An antibody Fv against an EthD domain-containing protein

A lysine on a helical stretch of the target, an EthD domain-containing protein, was the most distinctive residue of the binding site. In the starting complex, its positive charge sat among aspartates from the antibody's heavy chain. All structures and outcomes described here were computed, and none was confirmed by experiment.

Target sequence: MIKYIALYKRPADAEDFDEKYFGSHLPLIDRTPGLLRQEVAHVTRTYVPGFLGDAEPYLIAELYFESEAAMKAAFKSPEWQAGGANLTEIGGMDLVAMFAAEIKEEL

Starting design: VH: QITLKESGPTLVKPTQTLTLTCTFSGFSENPLLVYFSWIRQPPGKALEWLASIDDDDDKYNNPSLKSRLTVTKDTSKNQVVLTMTNMDPVDTATYYCARIDFINNWDNYKIVWGQGTLVTVSS VL: DIQMTQSPSSLSTSVGDRVTITCRASQGILISLAWYQQKPGKAPKLLIYAARFLPSGVASRFSGSGSGTDFTFTISSLQPEDVATYFCQQYYNGLWTFGQGTKLEIK

The predicted pose of the binder on its target:
Amino acid sequence: MIKYIALYKRPADAEDFDEKYFGSHLPLIDRTPGLLRQEVAHVTRTYVPGFLGDAEPYLIAELYFESEAAMKAAFKSPEWQAGGANLTEIGGMDLVAMFAAEIKEEL
Amino acid sequence: QITLKESGPTLVKPTQTLTLTCTFSGFSENPLLVYFSWIRQPPGKALEWLASIDDDDDKYNNPSLKSRLTVTKDTSKNQVVLTMTNMDPVDTATYYCARIDFINNWDNYKIVWGQGTLVTVSS
Amino acid sequence: DIQMTQSPSSLSTSVGDRVTITCRASQGILISLAWYQQKPGKAPKLLIYAARFLPSGVASRFSGSGSGTDFTFTISSLQPEDVATYFCQQYYNGLWTFGQGTKLEIK
Repeated sequence: MIKYIALYKRPADAEDFDEKYFGSHLPLIDRTPGLLRQEVAHVTRTYVPGFLGDAEPYLIAELYFESEAAMKAAFKSPEWQAGGANLTEIGGMDLVAMFAAEIKEEL
Repeated sequence: QITLKESGPTLVKPTQTLTLTCTFSGFSENPLLVYFSWIRQPPGKALEWLASIDDDDDKYNNPSLKSRLTVTKDTSKNQVVLTMTNMDPVDTATYYCARIDFINNWDNYKIVWGQGTLVTVSS
Repeated sequence: DIQMTQSPSSLSTSVGDRVTITCRASQGILISLAWYQQKPGKAPKLLIYAARFLPSGVASRFSGSGSGTDFTFTISSLQPEDVATYFCQQYYNGLWTFGQGTKLEIK
């Protein structure tokens, strides 16, 4: 199982960002073919600062796919591309680092 | 920076098979998706997409031409090859290769075209 | 197969004028739409992708809008160097179709 992770730093206007993220972005991403689920959480506390330099982490999105092949197929979809365009529109691309990870251990 | 160059014959006879090679060089990024595409343009006419191959070797063909087209990729040679069978004078066109990268964050979409090569099909 | 109907087929107007070109898709393509400029003997140049985004280095007088089936390309103030053929291209699900083109001339 593959996890796609988006880590957002704090936006200048967090209420405005949240309204757009949860109101428009999240529903668009939810349409992505092959997406098993997504989990979105606000960061409540940074315990060990400094890894992100001066950036303050704010929001984490985790998207789950059956496999790397399923994730790559999802990236080719028009739905995923529309989600990305929306993320740019709401200012999220200026705030985000994205990576994929293979789940090695499941409890 | 990525550059592309088409190579192959400029004159073929009707019924012959056309083989065109696109050689690409240069890259410095981790793109999310990469496509290589072949497009043609008859003199004075609209562009027509022929086929694409992506970095997972998935293939996409123009449905009206798919029986005549084969697209392959050789990453060790930095080449994409188009084969088109049973050439006819109506296939006379400038043939382009292009590379499409979807980079890091969807707002860094870019496309690079080759110069194009004119292929004339005549007896 | 997705057909693209572009209009007008040709347009003659004056330097400084606003230019509008439209494309209609035969079915919904979300935002999977690009606009190109082509000058004689040259490969096409990308002006707009994802219906409305400008690549780096493209002049701000060019813009695009629309989603679904109806798309518009605009030059806010025509310049002499904008004489070219313009066309749309859909890339929905990795299959491409081009519009017939609009030949733009200066009076």

Binder residues carry H: for the heavy chain or L: for the light chain, and target residues have no prefix. Numbering runs sequentially along each chain and follows no antibody scheme.

At the start, that lysine, K76, formed salt bridges with H:D54, H:D56 and H:D58 of CDR-H2, while K72 paired with H:D55 and H:D56. In CDR-H3, H:W106 lay against a hydrophobic patch that included W80, M93 and M98. The light chain covered the helical surface from P78 to E89.

With L:L30Y, in CDR-L1, the binder was predicted to bind the target less avidly. The leucine had rested on P78 and E79, whereas the tyrosine lay against A82. The larger ring probably fitted the original spot poorly, and a new contact between L:F53 and E89 did not compensate.

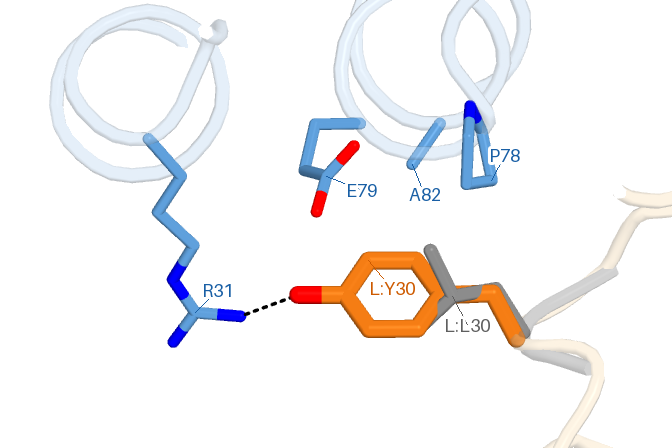
L:L30Y near R31, P78, E79 and A82, with the old side chain gray, the new one orange and target residues blue. Throughout, dashed lines are the polar contacts of just the one model drawn; a bond that most other predictions lack is treated as absent in the text.

L:S32T, in the same loop, was likely a wash and was not kept. The serine had only grazed P78 and Q81. Threonine, larger by a methyl group, packed against P78, but this brought no evident benefit.

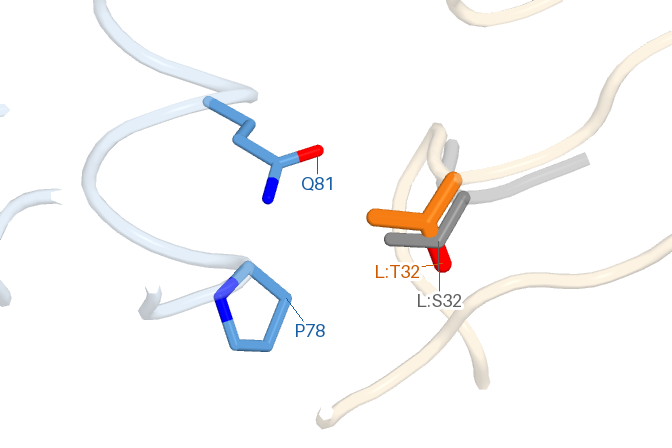
L:S32T beside target residues P78 and Q81.

With H:D54E, the modelled association seemed to deteriorate. The glutamate preserved the aspartate's salt bridge to K76 and also packed against that lysine, so no lost contact explained the result. One possibility is that the longer, more flexible side chain was harder to accommodate among the neighbouring acids.

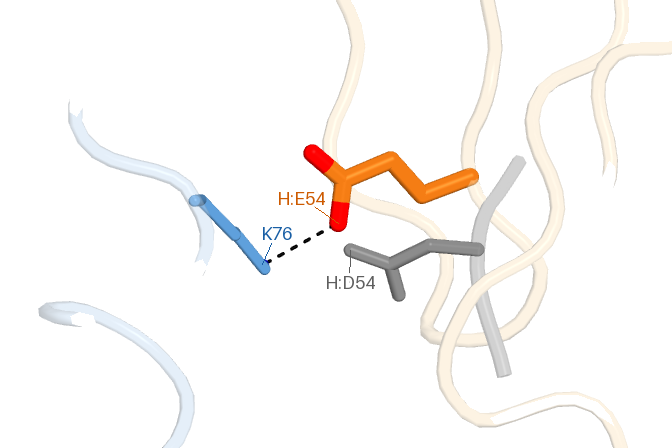
H:D54E beside target residue K76.

Compared with the running best, the variant carrying H:Y35R and H:D56Y showed a loss of predicted affinity. Position H:35, in CDR-H1, merely brushed K76 as either residue. At H:56, salt bridges to K72 and K76 gave way to packing on K72 alone. Removing an acid and adding a base near these lysines plausibly spoiled the charge match, though the effects were not separated here.

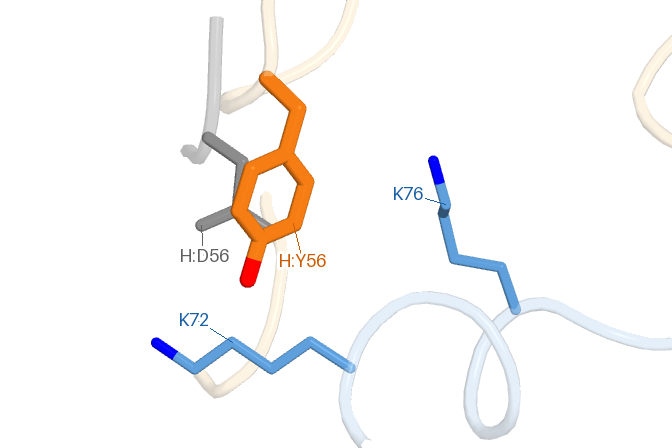
H:D56Y with target residues K72 and K76.

With H:L32P and H:D54E together, the binder was expected to hold the target less tightly. Proline gave up the contact that the CDR-H1 leucine had made with F75, while the glutamate again paired with K76 and packed against it. Since H:D54E had been unfavorable alone, the proline's share of the decline was unclear.

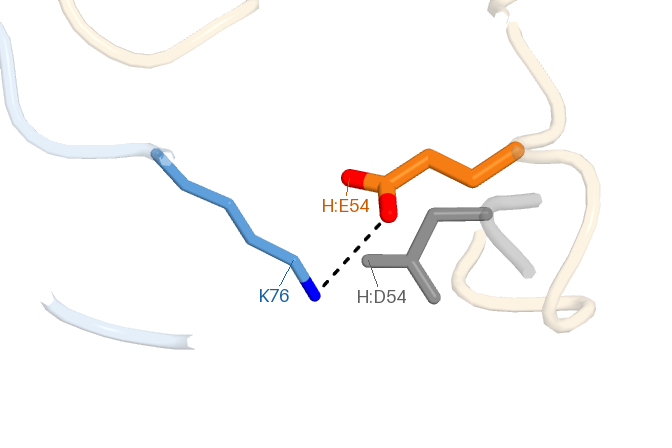
H:D54E and target residue K76 in the double substitution.

The pair H:F102R and L:F53R likely made little difference and was set aside. In CDR-H3, H:F102 had scarcely reached Q81, while in CDR-L2, L:F53 had covered A85 and T88. Neither arginine found a lasting partner on the target. The contacts did not explain why losing the light-chain packing was tolerated.

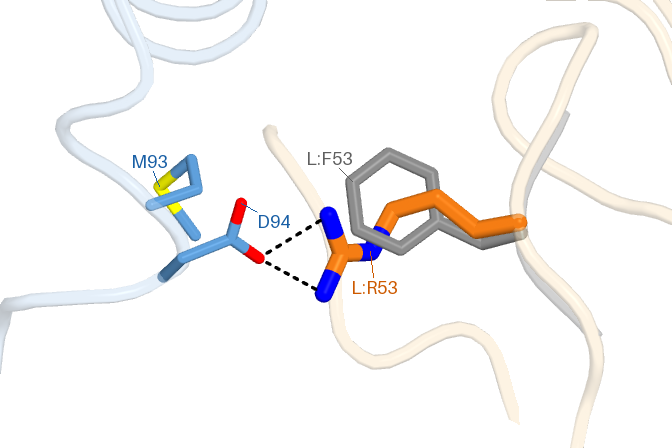
L:F53R near M93 and D94, with the old binder laid onto the new pose.

With H:D56Y alone, the computed association seemed to deteriorate sharply. The aspartate had bridged K72 and K76, and with tyrosine in its place the complex could not be modelled reliably. A neutral ring presumably could not stand in for a carboxylate shared between lysines. Why the loss had been milder alongside H:Y35R remained unexplained.

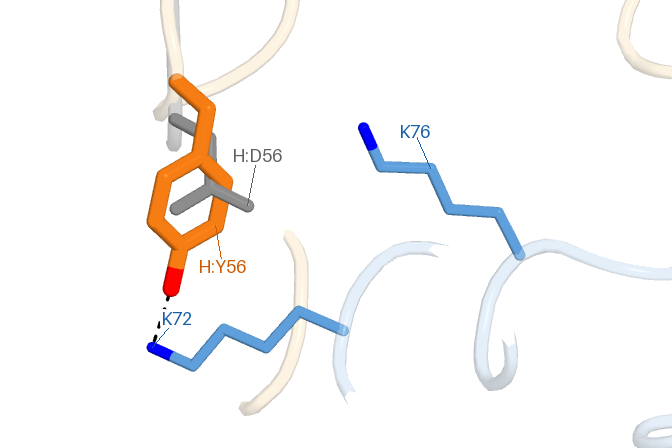
The single substitution H:D56Y with target residues K72 and K76.

Against the running best, the binder carrying H:W106F showed a gain in predicted affinity. The tryptophan had spread across W80, G84, L87, M93 and M98, whereas phenylalanine settled on W80, Q81 and G84. The smaller ring may have sat more comfortably against the helix, where the glycine leaves room for a close approach. This variant became the running best.

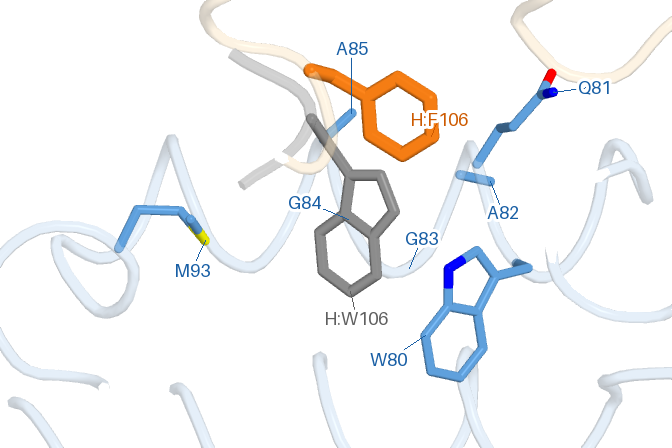
H:W106F among target residues W80, Q81, G84 and M93.

Adding H:L32E and H:D107F was likely an improvement. Position H:32 by now had no stable contact with the target, and glutamate made none. In CDR-H3, the aspartate had only skimmed T88 and M93, but phenylalanine lay along Q81, G84 and A85, where the small glycine and alanine can accommodate a flat ring.

Nearby, H:N105 gained a hydrogen bond to Y4, along with a backbone hydrogen bond and packing with W80. In exchange, H:F106 left W80, H:F102 left Q81 and H:L33 left F75. Neither substitution could be credited alone, and both were carried forward with H:W106F.

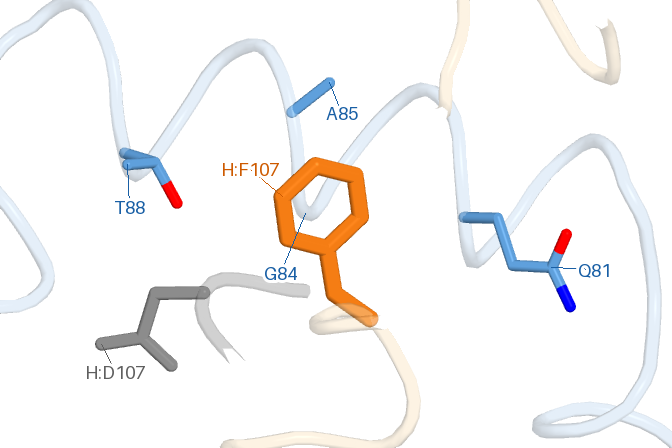
H:D107F near Q81, G84, A85 and T88, with the old binder superimposed on the new pose.

With L:Y92K, in CDR-L3, the predicted association weakened greatly. Lysine still touched P78, as the tyrosine had, but its neighbour L:N93 lost contact with that proline. New hydrogen bonds from H:Y60 to K76 and from L:S32 to Q81 did not rescue it. An aromatic face probably suited the proline ring better than a flexible, charged chain did.

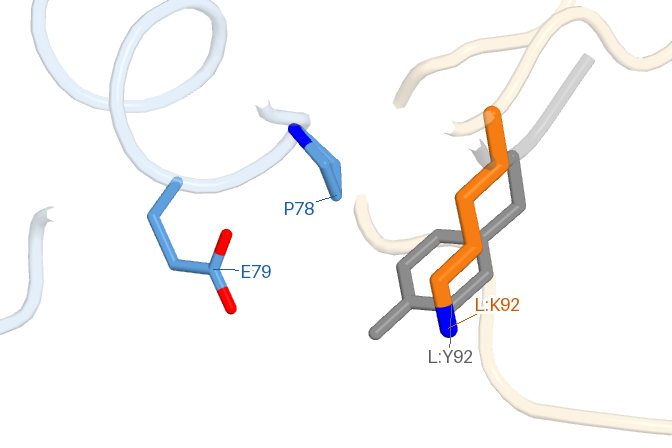
L:Y92K beside target residues P78 and E79.

Relative to the running best, the variant with H:N30T and L:G94R showed a large loss of computed affinity. Position H:30 had no steady hold on the target before or after. In CDR-L3, arginine reached where glycine had not, lying against K76 and hydrogen bonding to its backbone. The binder shifted, bringing H:E32 and H:L33 onto F75 and breaking the hydrogen bonds of H:N105. The added bulk may have forced a poorer pose, although neither substitution was tested alone.

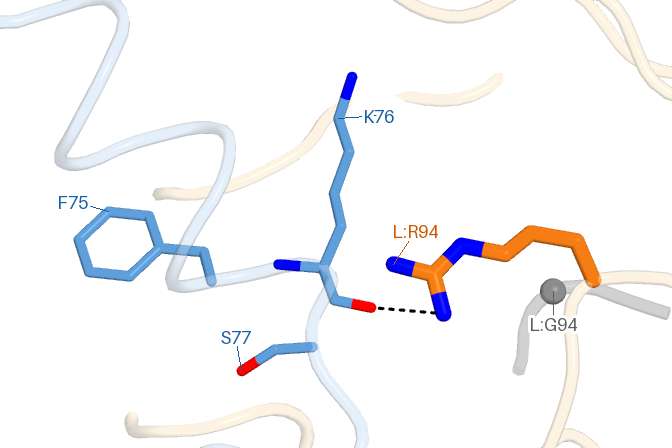
L:G94R near F75, K76 and S77, with the old binder laid onto the new pose.

With H:N108P and L:S32D, the binder was predicted to bind far less avidly. Neither residue at H:108 engaged the target, and the aspartate at L:32 kept only the serine's faint touch on Q81. Yet the pose moved, and H:N105 lost Y4 and W80 while H:N104 took over the bond to Y4. This suggested an indirect effect through the shape of CDR-H3.

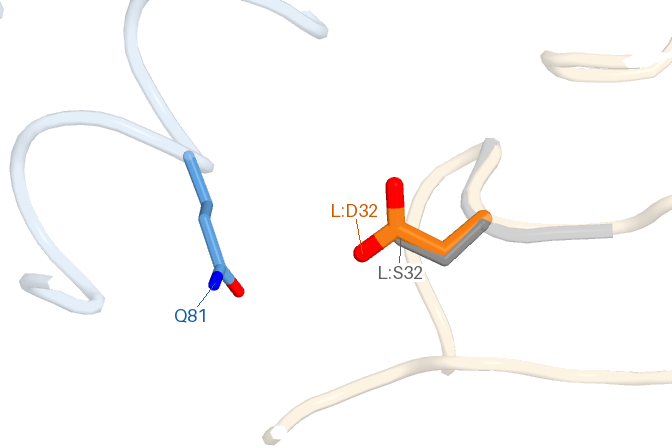
L:S32D near Q81, with the old binder overlaid on the new pose.

H:F107W with L:R52Y was likely a setback. Tryptophan retained the phenylalanine's contacts and extended to T88. In CDR-L2, tyrosine still packed on E89 but replaced the arginine's salt bridge with a hydrogen bond, and L:F53 slipped off the same glutamate. Losing the charge pair was a plausible cause, though the larger ring at H:107 could also have contributed.

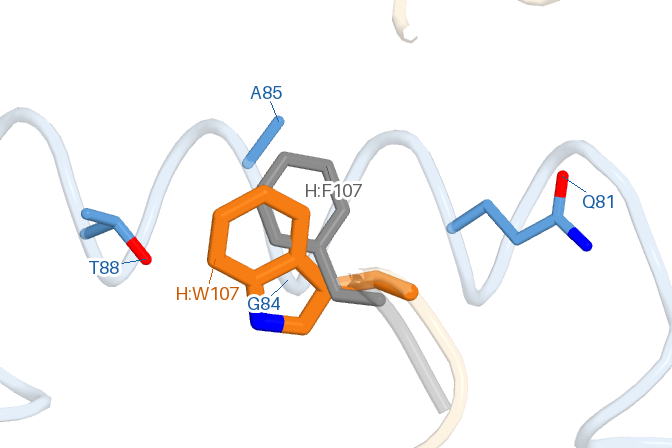
H:F107W along target residues Q81, G84, A85 and T88.

With H:N108P and H:Y109I, the modelled association seemed to deteriorate severely. Neither CDR-H3 position held a steady contact before or after. Nevertheless the binder moved, H:F107 met M93, and H:N105 came away from Y4 and W80. The original residues may have supported the part of the loop that faced the target.

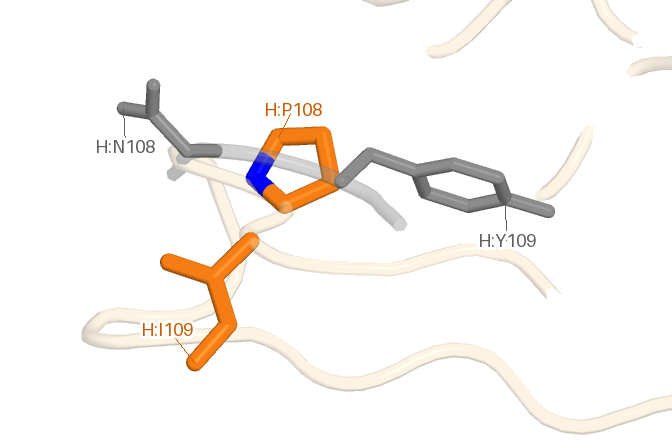
H:N108P and H:Y109I, with the old binder laid onto the new pose and no target residue close enough to draw.

In comparison to the running best, H:N108P alone brought a large loss of predicted affinity. The position still made no stable contact, but the pose shifted, H:N105 lost its hydrogen bonds and H:E32 reached Y4 instead. Proline was therefore sufficient for a decline as severe as those of the pairs containing it. It restricts the backbone and lacks an amide hydrogen, so it probably distorted the loop.

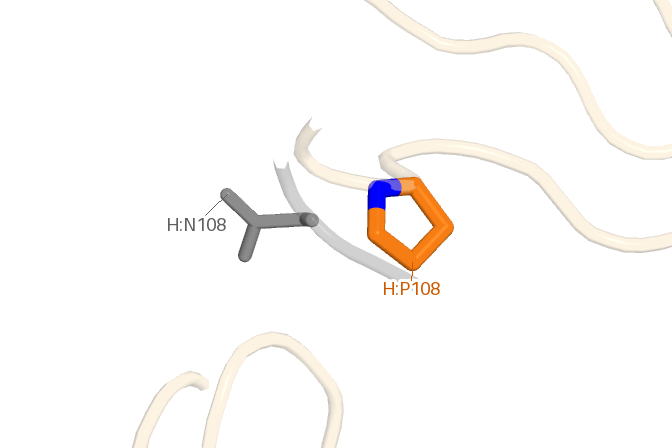
H:N108P, with no target residue near enough to be shown.

With H:F107S, the binder was expected to bind much as before, and phenylalanine was retained. Serine traded the packing on Q81, G84 and A85 for a hydrogen bond to T88. Meanwhile H:F106 returned to W80 and Q81, and H:F102 to Q81, as H:N105 lost its bonds to Y4 and W80. The loop apparently had another workable arrangement, which needed neither a ring at H:107 nor those hydrogen bonds.

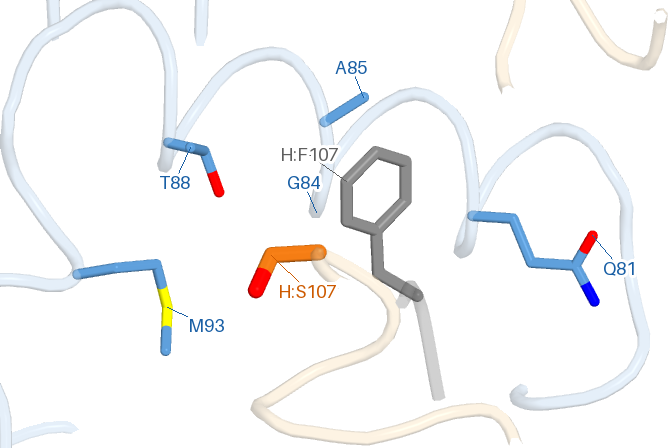
H:F107S with target residues Q81, G84, A85, T88 and M93.

L:F53Y was likely a major setback. Phenylalanine had lain on A85, T88 and E89, whereas tyrosine only skirted T88, M93 and D94, and H:F107 lost Q81 as well. Lost packing alone seemed an insufficient explanation, since arginine here had been tolerated alongside H:F102R in the starting design. The added hydroxyl may have been hard to accommodate, or the position may have mattered more once CDR-H3 had changed.

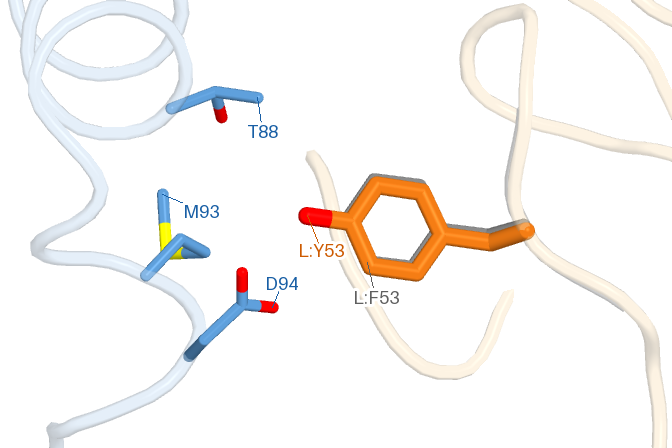
L:F53Y near T88, M93 and D94, with the old binder superimposed on the new pose.

With H:D55W and H:N108P, the computed association seemed to weaken greatly. H:D55 no longer had a steady partner in the running best, and tryptophan added packing on K72 and K76, while the proline just reached Q81. However, H:L33 lost K76, and H:N105 stopped packing on W80 and M93. The proline alone had done comparable harm, so the tryptophan's own effect remained unknown.

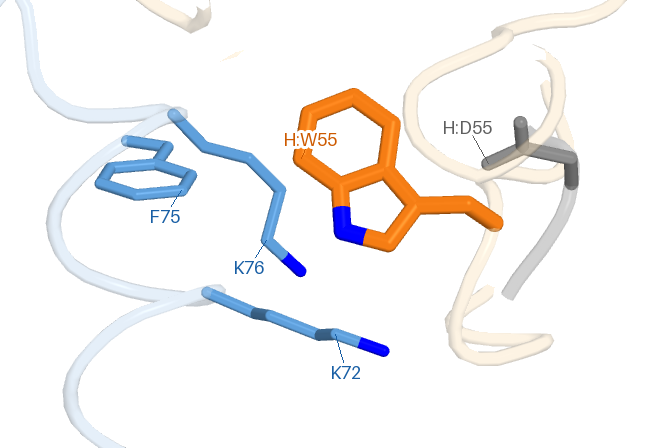
H:D55W beside target residues K72, F75 and K76.

The best design overall carried H:L32E, H:W106F and H:D107F. It was predicted to bind far better than the starting antibody, and its interface was modelled with confidence.

Final design: VH: QITLKESGPTLVKPTQTLTLTCTFSGFSENPELVYFSWIRQPPGKALEWLASIDDDDDKYNNPSLKSRLTVTKDTSKNQVVLTMTNMDPVDTATYYCARIDFINNFFNYKIVWGQGTLVTVSS VL: DIQMTQSPSSLSTSVGDRVTITCRASQGILISLAWYQQKPGKAPKLLIYAARFLPSGVASRFSGSGSGTDFTFTISSLQPEDVATYFCQQYYNGLWTFGQGTKLEIK

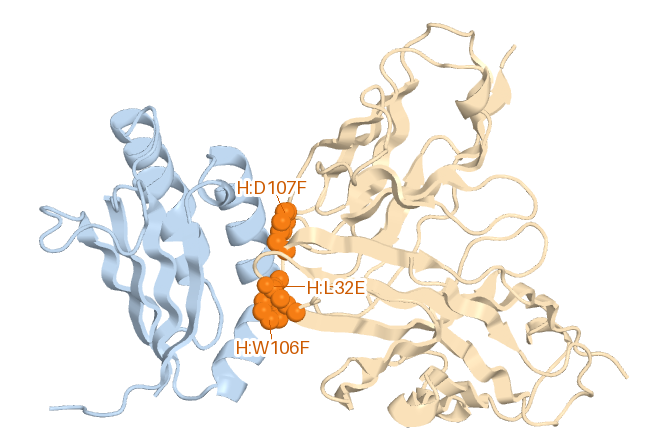
The whole final complex, with the target pale blue, the binder pale orange and the side chains that differ from the start as orange spheres.

Taken together, the predictions favored a binder that matched the charges at both ends of this site. K72 and K76 were best met by aspartates, particularly H:D56 and the short side chain of H:D54, with the untested H:D58 alongside. At E89, arginine at L:52 appeared preferable, though it was changed only as part of a pair. Between these charges, the favored residues were leucine at L:30 and tyrosine at L:92 around P78, and phenylalanine at L:53 over A85 and T88.

In CDR-H3, the predictions preferred phenylalanine to tryptophan at H:106, which finally rested on F75 while H:N105 engaged Y4 and W80. Position H:107 accepted either a phenyl ring along the helix or a serine bonded to T88. The changes to avoid were proline at H:108, tyrosine at H:56 or L:53, lysine at L:92 and possibly a bulky residue at L:94. Extra contacts alone were a poor guide, since several variants gained them and were still predicted to bind less well.